# A designed binder on Mini-ribonuclease 3, edit by edit

The surface this binder covers is a mostly helical face of Mini-ribonuclease 3 from a Clostridiales bacterium. It is a mixed surface: several glutamates give it negative charge, leucines and a valine offer greasy patches, and a tyrosine stands among small residues and a few positive ones. The binder is a 75-residue miniprotein that meets it mainly with its third helix.

Nothing here was measured: the structures are models, and every statement about binding is a computed prediction.

Target sequence: MSCKASAPALAYLGDAVITLFARRFLLSLGIENPAVCSEESLLFVTATAQSAAYENIKDTLTQKEADIYRLGRNAKLTTPKSSTPLEYHRATGFEAIFGYLDSIGDTARAKELFSLAYSGVMEYIRTRHMVSYEINEAL

Starting binder: NEELKELFRRVERLVDRGDFDEAIRELERALDGVKEGRYAESPKERREIRQRLVLRFAKVMFLRRRARRAAAAAQ

Here is the predicted structure of the unmutated complex.
Amino acid sequence: MSCKASAPALAYLGDAVITLFARRFLLSLGIENPAVCSEESLLFVTATAQSAAYENIKDTLTQKEADIYRLGRNAKLTTPKSSTPLEYHRATGFEAIFGYLDSIGDTARAKELFSLAYSGVMEYIRTRHMVSYEINEAL
Amino acid sequence: NEELKELFRRVERLVDRGDFDEAIRELERALDGVKEGRYAESPKERREIRQRLVLRFAKVMFLRRRARRAAAAAQ
């Protein structure tokens, strides 16, 4: 199935996909307070976080995924009027990969890349969540 | 924030030497400090500093895991 959407449109879709995966992950740990979920989600959805996440998977991308990343990274239409940091461009390319995979229905690959890209962040949150459970149970 | 900049410089030096466990301990202490109000003067700044610390922590954990796998393969 060929993708017809522009790279900026794929990045827009990818933002929603990543947000959904992050929220599902947090809920799976029993984190139900919306304010806590919002705070933890910043480790997934910000340009700084996504630029870092890209570095973890850049060498595992298929040729098509790498091409989509580059199109999203190079999309000038998403830049602010002032100079835009490298992180913003890299985040846009990263999001475009997820938008692309979603647009072609490859949920399994999208989940695989999400888990690889955020494995360190997820490990950090799991560790903190386990401590929170123990503290809450003692109270 | 000069204290936070110095912390990141210390972490970078530790990572460059392969002292990943110590780098992680430094970051853990810093994250505890953020919870106690260190480094930040507002709730917004606190959230931003926490994010930077956690992302660096996650990266150092990646580097340590990679180094451990390389050492295991060499044996």
């Amino acid at each position: 199935m060929s993708c017809k959407a522009s790279a900026p449109a794929l990045a827009y879709l990818g933002d929603a996909v990543i947000t959904l995966f992050a929220r599902r992950f947090l809920l799976s740990l029993g984190i139900e307070n919306p304010a806590v979920c919002s705070e933890e989600s910043l480790l997934f959805v910000t340009a700084t976080a996504q630029s870092a996440a890209y570095e973890n998977i850049k060498d595992t991308l298929t040729q098509k995924e790498a091409d989509i990343y580059r199109l999203g990274r190079n999309a000038k239409l998403t830049t602010p009027k002032s100079s835009t940091p490298l992180e913003y461009h890299r985040a846009t390319g990263f999001e475009a990969i997820f938008g692309y995979l979603d647009s072609i229905g490859d949920t399994a690959r999208a989940k695989e890349l999400f888990s690889l890209a955020y494995s360190g962040v997820m490990e950090y949150i799991r560790t903190r969540h386990m401590v929170s459970y123990e503290i809450n149970e003692a109270l | 924030n000069e204290e936070l900049k110095e912390l990141f410089r210390r972490v970078e030096r530790l990572v460059d030497r392969g002292d990943f466990d110590e780098a992680i301990r430094e970051l853990e202490r810093a994250l505890d400090g953020v919870k106690e109000g260190r480094y930040a003067e507002s709730p917004k700044e606190r959230r931003e500093i926490r994010q930077r610390l956690v992302l660096r922590f996650a990266k150092v954990m990646f580097l340590r895991r990679r180094a451990r796998r390389a050492a295991a393969a060499a044996q």

In the starting model, the binder's Arg47 and Arg50 faced the target's Glu39 and Glu40. Further along helix 3, Val54 and Leu55 met Leu43, Thr48 and Ala49, Phe57 lay against Tyr124, and Ala58 sat on Gly120 and Val121. Met61 and Arg65 reached Glu123. Each trial below is compared with the baseline, meaning the best design up to that point.

## The helix 2 edge, near Arg128

Trial 1 was Lys35Asp. Lys35, on the binder's helix 2, sat close to the target's Arg128, positive facing positive. The model suggested that the edit left affinity for the target lower than before, so the baseline stayed. That is surprising on charge alone, since aspartate should suit an arginine. The variant's placement was too uncertain to read contacts from, so the result stays unexplained.

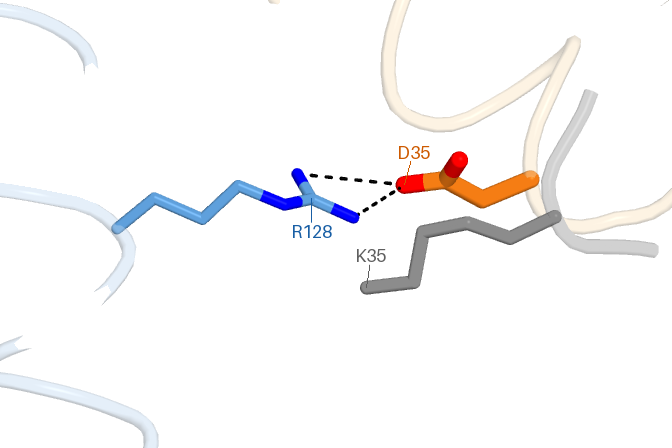
Lys35Asp beside the target's Arg128, with the old side chain in gray, the new one in orange and the target in blue. Only one of the repeated predictions is pictured each time, with dashes for its possible hydrogen bonds; the text goes by what most predictions agree on, which may be fewer bonds.

Trial 2 was Lys35Ala, at the same spot near Arg128. With this edit assessed, the binder was predicted to perform about like the baseline, which was kept. Ala35 made no lasting contact with the target. Losing both the charge and the length changed little, so the original clash of charges was probably mild.

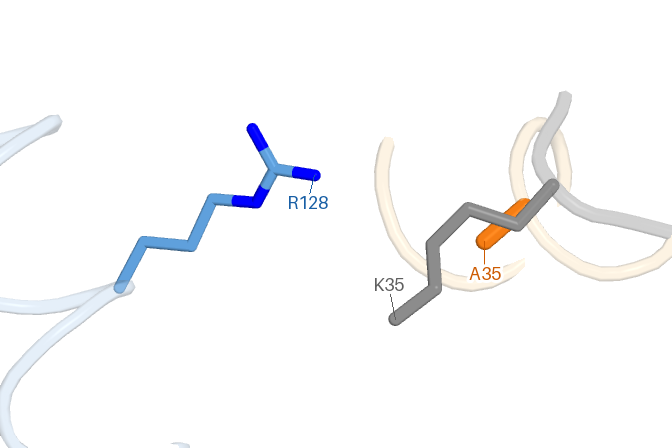
Lys35Ala and the target's Arg128.

Trial 3 was Lys35Ala/Phe62His. Phe62, on helix 3, rested against the target's Asn56. Effect on affinity: essentially none expected, and the baseline stayed. His62 still rested on Asn56, while Ala35 again touched nothing steadily. Asn56 is polar, so it may accept either ring, though His62 was seen only alongside Ala35.

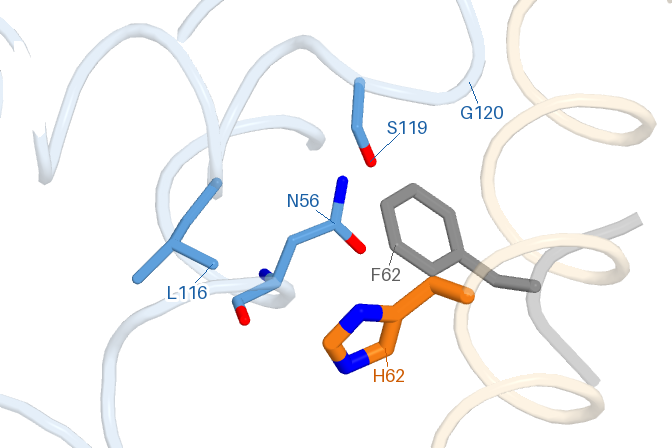
Phe62His, with the target's Asn56, Leu116, Ser119 and Gly120.

## Around Glu123 and Tyr124

Trial 4 was Met61Phe. Met61, on helix 3, lay against the target's Glu123. With the edit made, binding to the target was predicted to be better, and Phe61 was carried forward into a new baseline. Phe61 covered Glu123 and also reached Tyr124. A broad aromatic ring next to a tyrosine is a plausible reason for the gain.

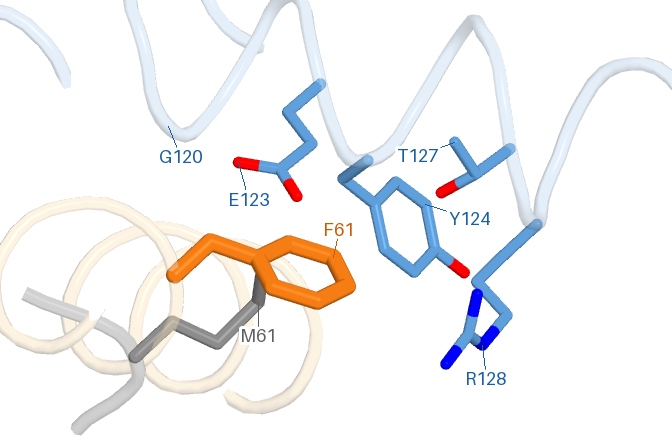
Met61Phe, with the target's Gly120, Glu123, Tyr124, Thr127 and Arg128.

Trial 5 was Arg64Asn. In the new baseline, Arg64 formed a salt bridge with the target's Glu123. The model suggested that the edit left affinity lower than before, and Arg64 was retained. Asn64 had no stable contact, although Phe61 picked up Gly120. The likely cost was the lost charge pairing, as asparagine is shorter and neutral.

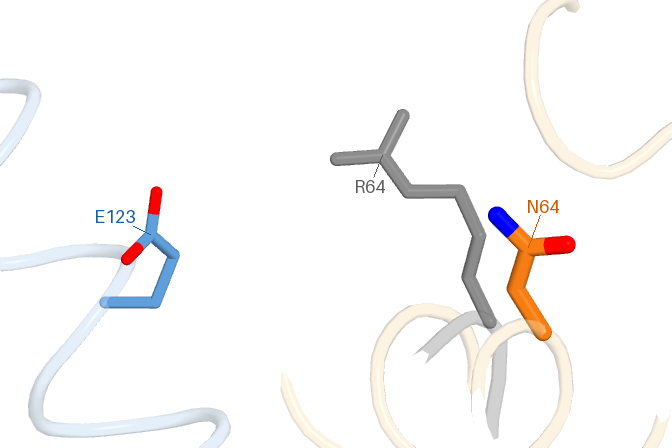
Arg64Asn and the target's Glu123.

Trial 6 was Phe61Lys, replacing the ring that lay on the target's Glu123 and Tyr124. The binder was predicted to fall far behind the baseline, so Phe61 stayed. Lys61 made only slight contact with Glu123, and Lys59 lost its hydrogen bond to Asn56, even as Arg46 and Arg50 gained salt bridges with Glu39. A positive charge near a glutamate apparently did not make up for the missing aromatic surface.

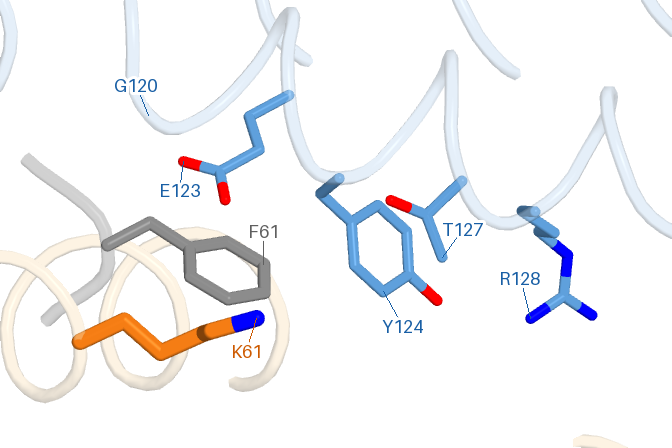
Phe61Lys, with the target's Gly120, Glu123, Tyr124, Thr127 and Arg128.

Trial 7 was Phe57Tyr. Phe57, one turn before Phe61, lay against the target's Tyr124. Effect on affinity: strongly detrimental, by prediction, and the baseline stood. Tyr57 kept the Tyr124 contact and Phe61 gained Gly120, but the Lys59 hydrogen bond to Asn56 disappeared. The added hydroxyl may have been unwelcome in a nonpolar spot, though the contacts explain little of so large a drop.

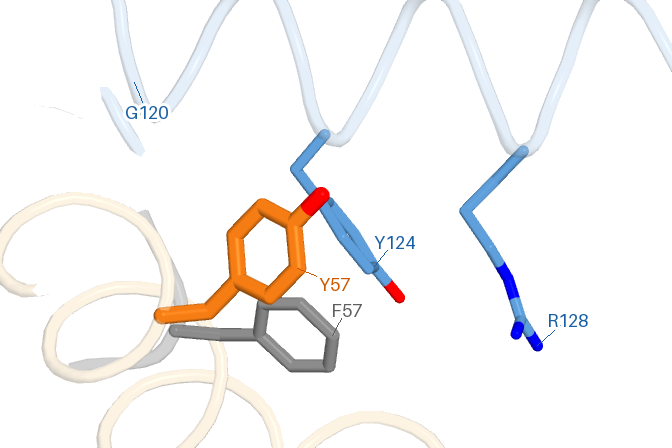
Phe57Tyr, with the target's Gly120, Tyr124 and Arg128.

## The two ends of helix 3, Glu39 and Glu123

Trial 8 was Arg47His. Arg47, near the start of helix 3, both lay against the target's Glu39 and formed a salt bridge with it. With the edit made, binding was predicted to be much poorer, and Arg47 was kept. His47 still touched Glu39 but no longer made the salt bridge. Histidine is shorter and often uncharged, which probably weakened the pairing.

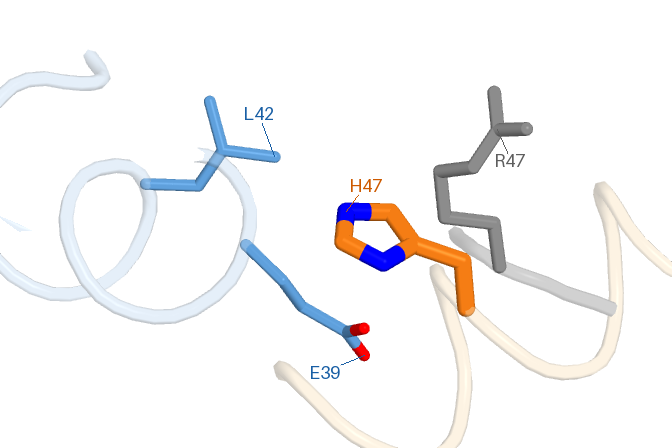
Arg47His, with the target's Glu39 and Leu42.

Trial 9 was Phe61Met/Arg65Met. Phe61 covered the target's Glu123 and Tyr124, while Arg65 formed a salt bridge with Glu123 and sat near the like-charged Arg126. The model suggested that the pair left affinity far lower than before, so neither edit was kept. Met61 touched only Glu123, and Met65 held nothing steadily. Aromatic surface and a charge pairing were lost together, and their shares cannot be separated.

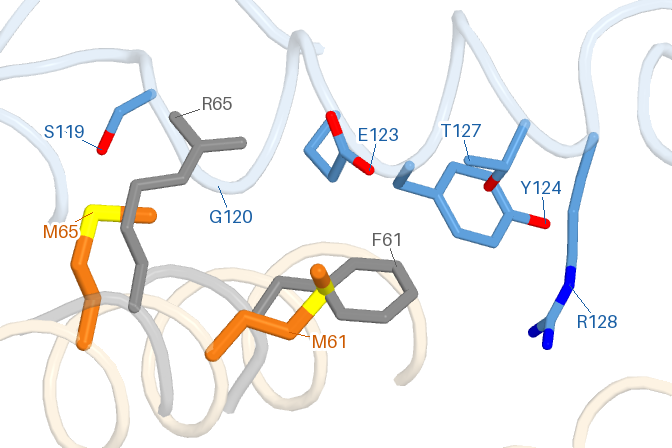
Phe61Met/Arg65Met, with the target's Ser119, Gly120, Glu123, Tyr124, Thr127 and Arg128.

## The middle of helix 3, from Leu43 to Val121

Trial 10 was Ala58Asp/Phe61Asp. Ala58 rested on the target's Gly120 and Val121, and Phe61 on Glu123 and Tyr124. The double variant was predicted to do far worse than the baseline, which was unchanged. Its pose was too doubtful to give new contacts. Negative charges beside a valine and a glutamate are a likely problem, but the trial cannot say which edit did more harm.

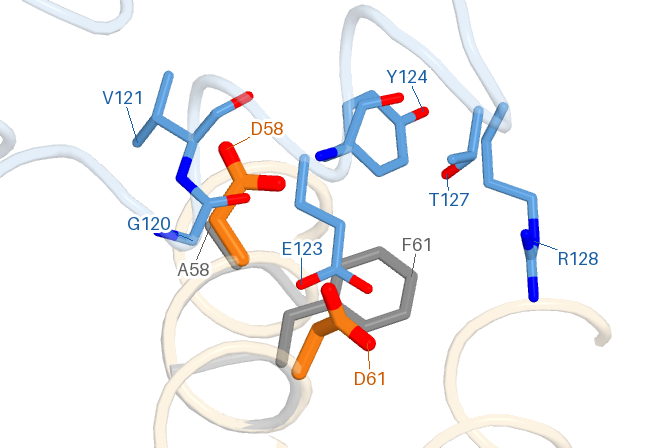
Ala58Asp/Phe61Asp laid onto the earlier design's pose, with the target's Gly120, Val121, Glu123, Tyr124, Thr127 and Arg128.

Trial 11 was Arg47Gly/Ala58Val. Arg47 held the target's Glu39 by packing and a salt bridge, and Ala58 sat on Gly120 and Val121. Effect on affinity: heavily detrimental, as modelled, so both original residues stayed. The binder shifted. Val58 met Leu42 and Leu43 instead, Gly47 held nothing, and Arg50 took up Glu39. Gln51's hydrogen bond to the Leu42 backbone, Lys59's to Asn56 and Phe61's contact with Glu123 were all lost. Valine's extra bulk may have contributed, but so may the missing arginine.

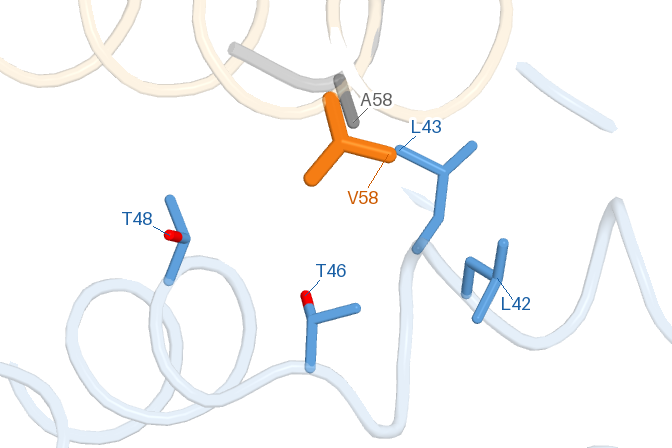
Ala58Val, with the old binder laid onto the new pose and the target's Leu42, Leu43, Thr46 and Thr48.

Trial 12 was Leu55Thr. Leu55, at the center of helix 3, packed against the target's Leu43, Thr48 and Ala49. With the edit made, binding was predicted to be much poorer, and Leu55 remained. No trustworthy placement came out. Threonine is smaller and more polar, so it probably filled this greasy contact badly.

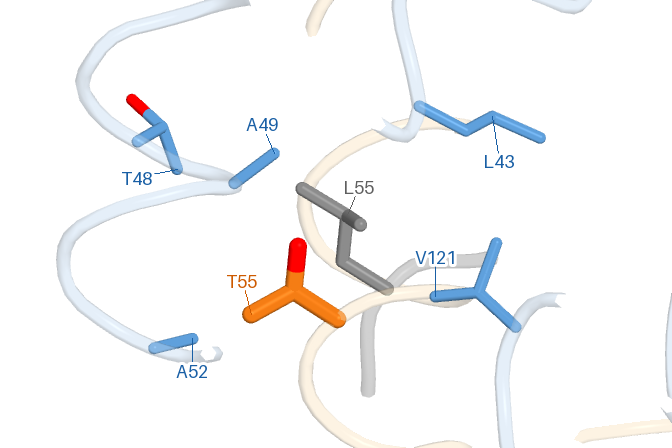
Leu55Thr, with the target's Leu43, Thr48, Ala49, Ala52 and Val121.

Trial 13 was Leu55Ala, at the same contact with Leu43, Thr48 and Ala49. The model suggested that this edit, too, left affinity far lower than before, and the baseline held. Again the pose was unreliable. Alanine is nonpolar but small, which points to lost bulk as a sufficient problem.

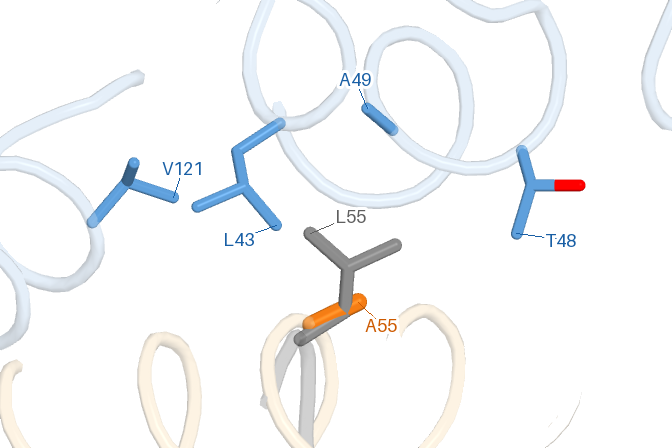
Leu55Ala laid onto the earlier design's pose, with the target's Leu43, Thr48, Ala49 and Val121.

Trial 14 was Ala58Leu, enlarging the residue on the target's Gly120 and Val121. The binder was predicted to fall far short of the baseline, so Ala58 stayed. Leu58 kept both contacts and added Tyr124, but the whole pose moved: Arg46 and Arg50 turned to Glu39, while the Gln51 and Lys59 hydrogen bonds and Phe61's contact with Glu123 were lost. The larger side chain probably did not fit without displacing its neighbors.

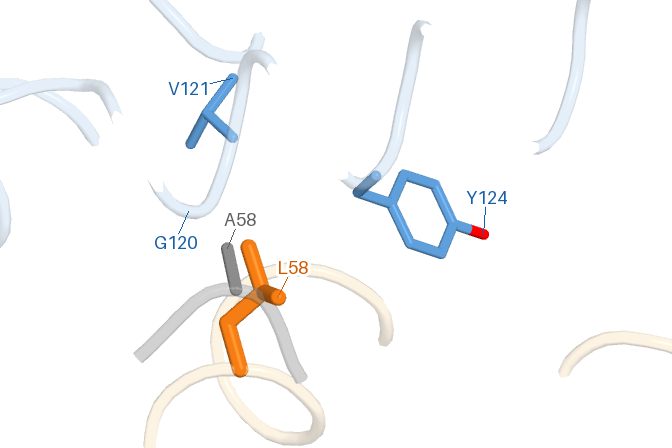
Ala58Leu, with the target's Gly120, Val121 and Tyr124.

Trial 15 was Phe57Tyr/Arg64Val. Phe57 lay on the target's Tyr124, and Arg64 paired with Glu123. Effect on affinity: severely detrimental, by prediction, with no change to the baseline. Tyr57 still touched Tyr124, Phe61 gained Gly120, and Val64 held nothing steadily. Valine cannot replace arginine's charge, but Phe57Tyr had already scored far below the baseline alone, so Arg64Val's share is unclear.

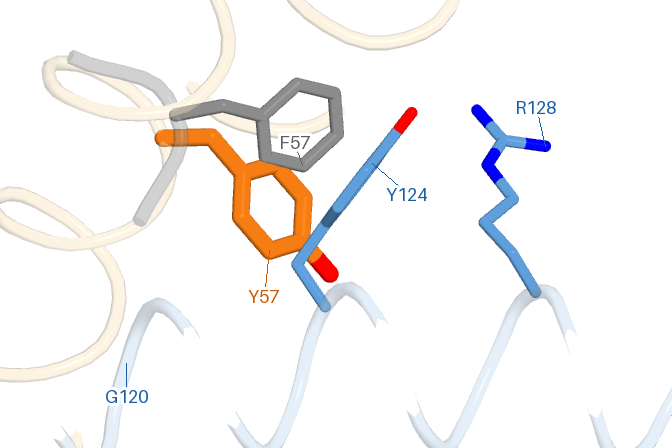
Phe57Tyr from the double edit, with the target's Gly120, Tyr124 and Arg128.

Trial 16 was Ala58Pro, again where the helix met Gly120 and Val121. With the edit made, binding was predicted to be much poorer, and Ala58 was kept. The pose could not be trusted. Proline generally disrupts the middle of a helix, a likely cause here.

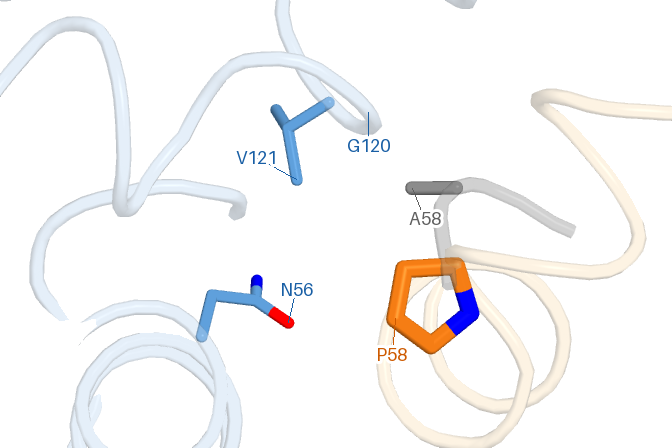
Ala58Pro, with the target's Asn56, Gly120 and Val121.

Trial 17 was Leu55Ile, at the contact with the target's Leu43, Thr48 and Ala49. The model suggested that the edit left affinity far lower than before, so Leu55 stayed. Ile55 kept Thr48 and Ala49 but lost Leu43, and Lys59 lost its hydrogen bond to Asn56, while Phe61 gained Gly120. Isoleucine is as greasy as leucine but differently branched, so shape probably mattered.

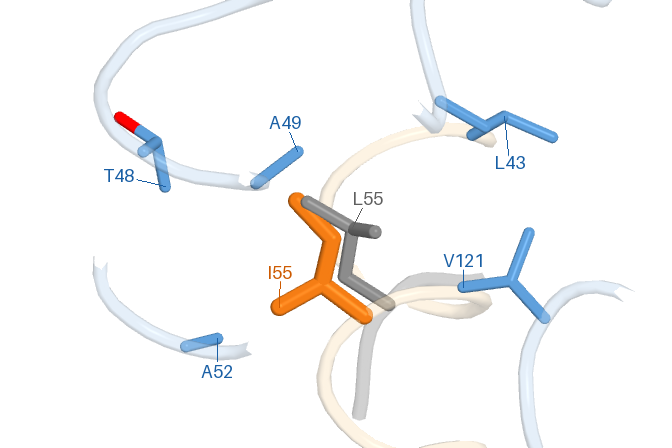
Leu55Ile, with the target's Leu43, Thr48, Ala49, Ala52 and Val121.

## The stretch facing Glu39, Leu42 and Thr46

Trial 18 was Val54Arg. Val54 packed against the target's Leu43 and Tyr124. With this edit assessed, the binder was predicted to outperform the baseline, and Arg54 was carried forward. Arg54 kept both contacts and added salt bridges with Glu39 and Glu40. Arg50 also paired with Glu39, and Phe61 gained Gly120 as Ala58 lost it. Positive charge facing two glutamates is the likely benefit.

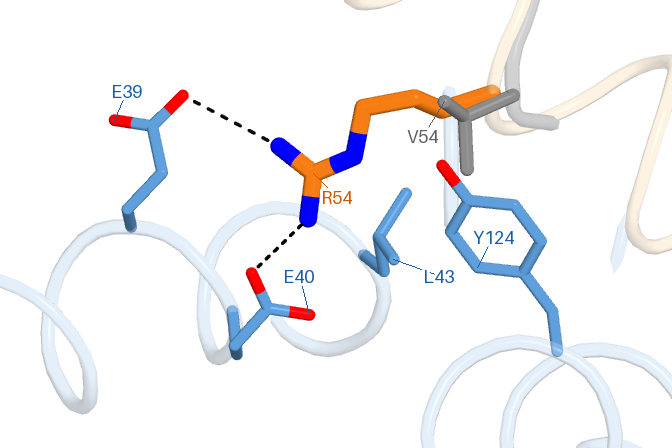
Val54Arg, with the target's Glu39, Glu40, Leu43 and Tyr124.

Trial 19 was Gln51Leu/Phe57Ile. Gln51 hydrogen-bonded to the Leu42 backbone and to Thr46 while packing on Leu42; Phe57 lay on Tyr124. Effect on affinity: beneficial, by prediction, and both edits entered the baseline. Leu51 packed on Leu42 and Thr46, and Ile57 kept Tyr124. Arg52 gained Thr48 and a salt bridge with Glu87, Arg54 gained a hydrogen bond to Tyr124, and Arg65 lost its salt bridge with Glu123. Greasy contact at Leu42 may have helped, but the two edits were never separated.

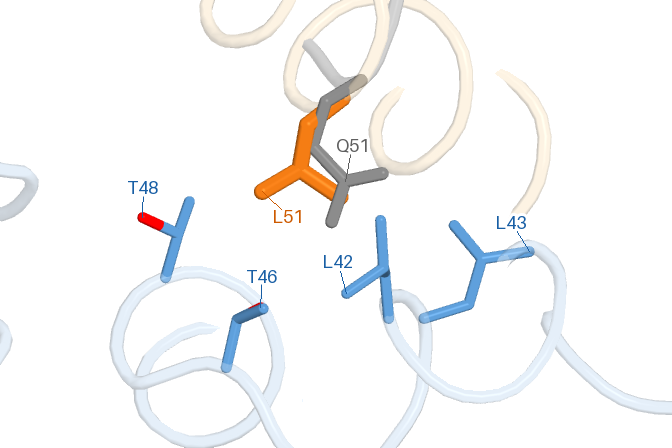
Gln51Leu, with the target's Leu42, Leu43, Thr46 and Thr48.

That last baseline was the best design overall, predicted to bind far better than the start. It carried Gln51Leu, Val54Arg, Phe57Ile and Met61Phe.

Final binder: NEELKELFRRVERLVDRGDFDEAIRELERALDGVKEGRYAESPKERREIRLRLRLRIAKVFFLRRRARRAAAAAQ

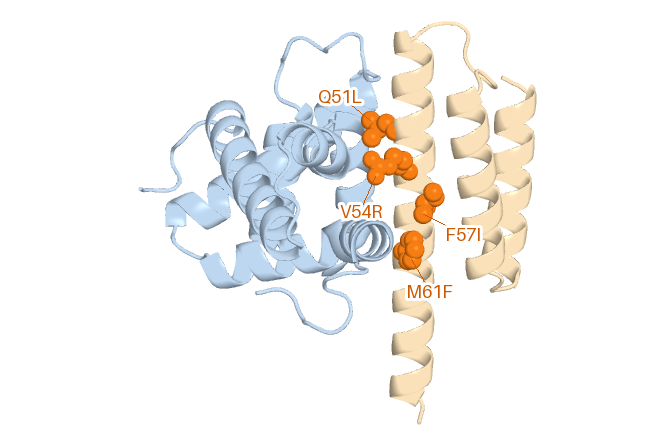
The whole final complex, target in pale blue and binder in pale orange, with the side chains that differ from the start as orange spheres.

## What this target wants from a binder

The predictions favored a helix with arginines at its glutamate-facing positions and well-fitted nonpolar residues between them. Arg54 suited Glu39 and Glu40, and Arg64 suited Glu123. Arg47 was worth keeping when tested, since histidine there looked much poorer. Arg65 is less certain: it was replaced only alongside Phe61, and its salt bridge was absent from the best design.

Position 55 wanted leucine specifically; threonine, alanine and isoleucine all fared far worse. Position 58 wanted a small alanine, with leucine and proline strongly disfavored alone, and valine and aspartate disfavored in combinations. Position 61 favored phenylalanine beside Glu123 and Tyr124, over methionine and far over lysine. Position 57 called for a nonpolar side chain against Tyr124: tyrosine was poor, while isoleucine was accepted together with Leu51, so neither can claim that gain.

Away from this core, alanine was tolerated at position 35 but aspartate was not, and histidine at position 62 seemed harmless beside Ala35. On these predictions, the things to avoid are extra bulk at 58, a trimmed or reshaped side chain at 55, and the loss of arginines that pair with the target's glutamates.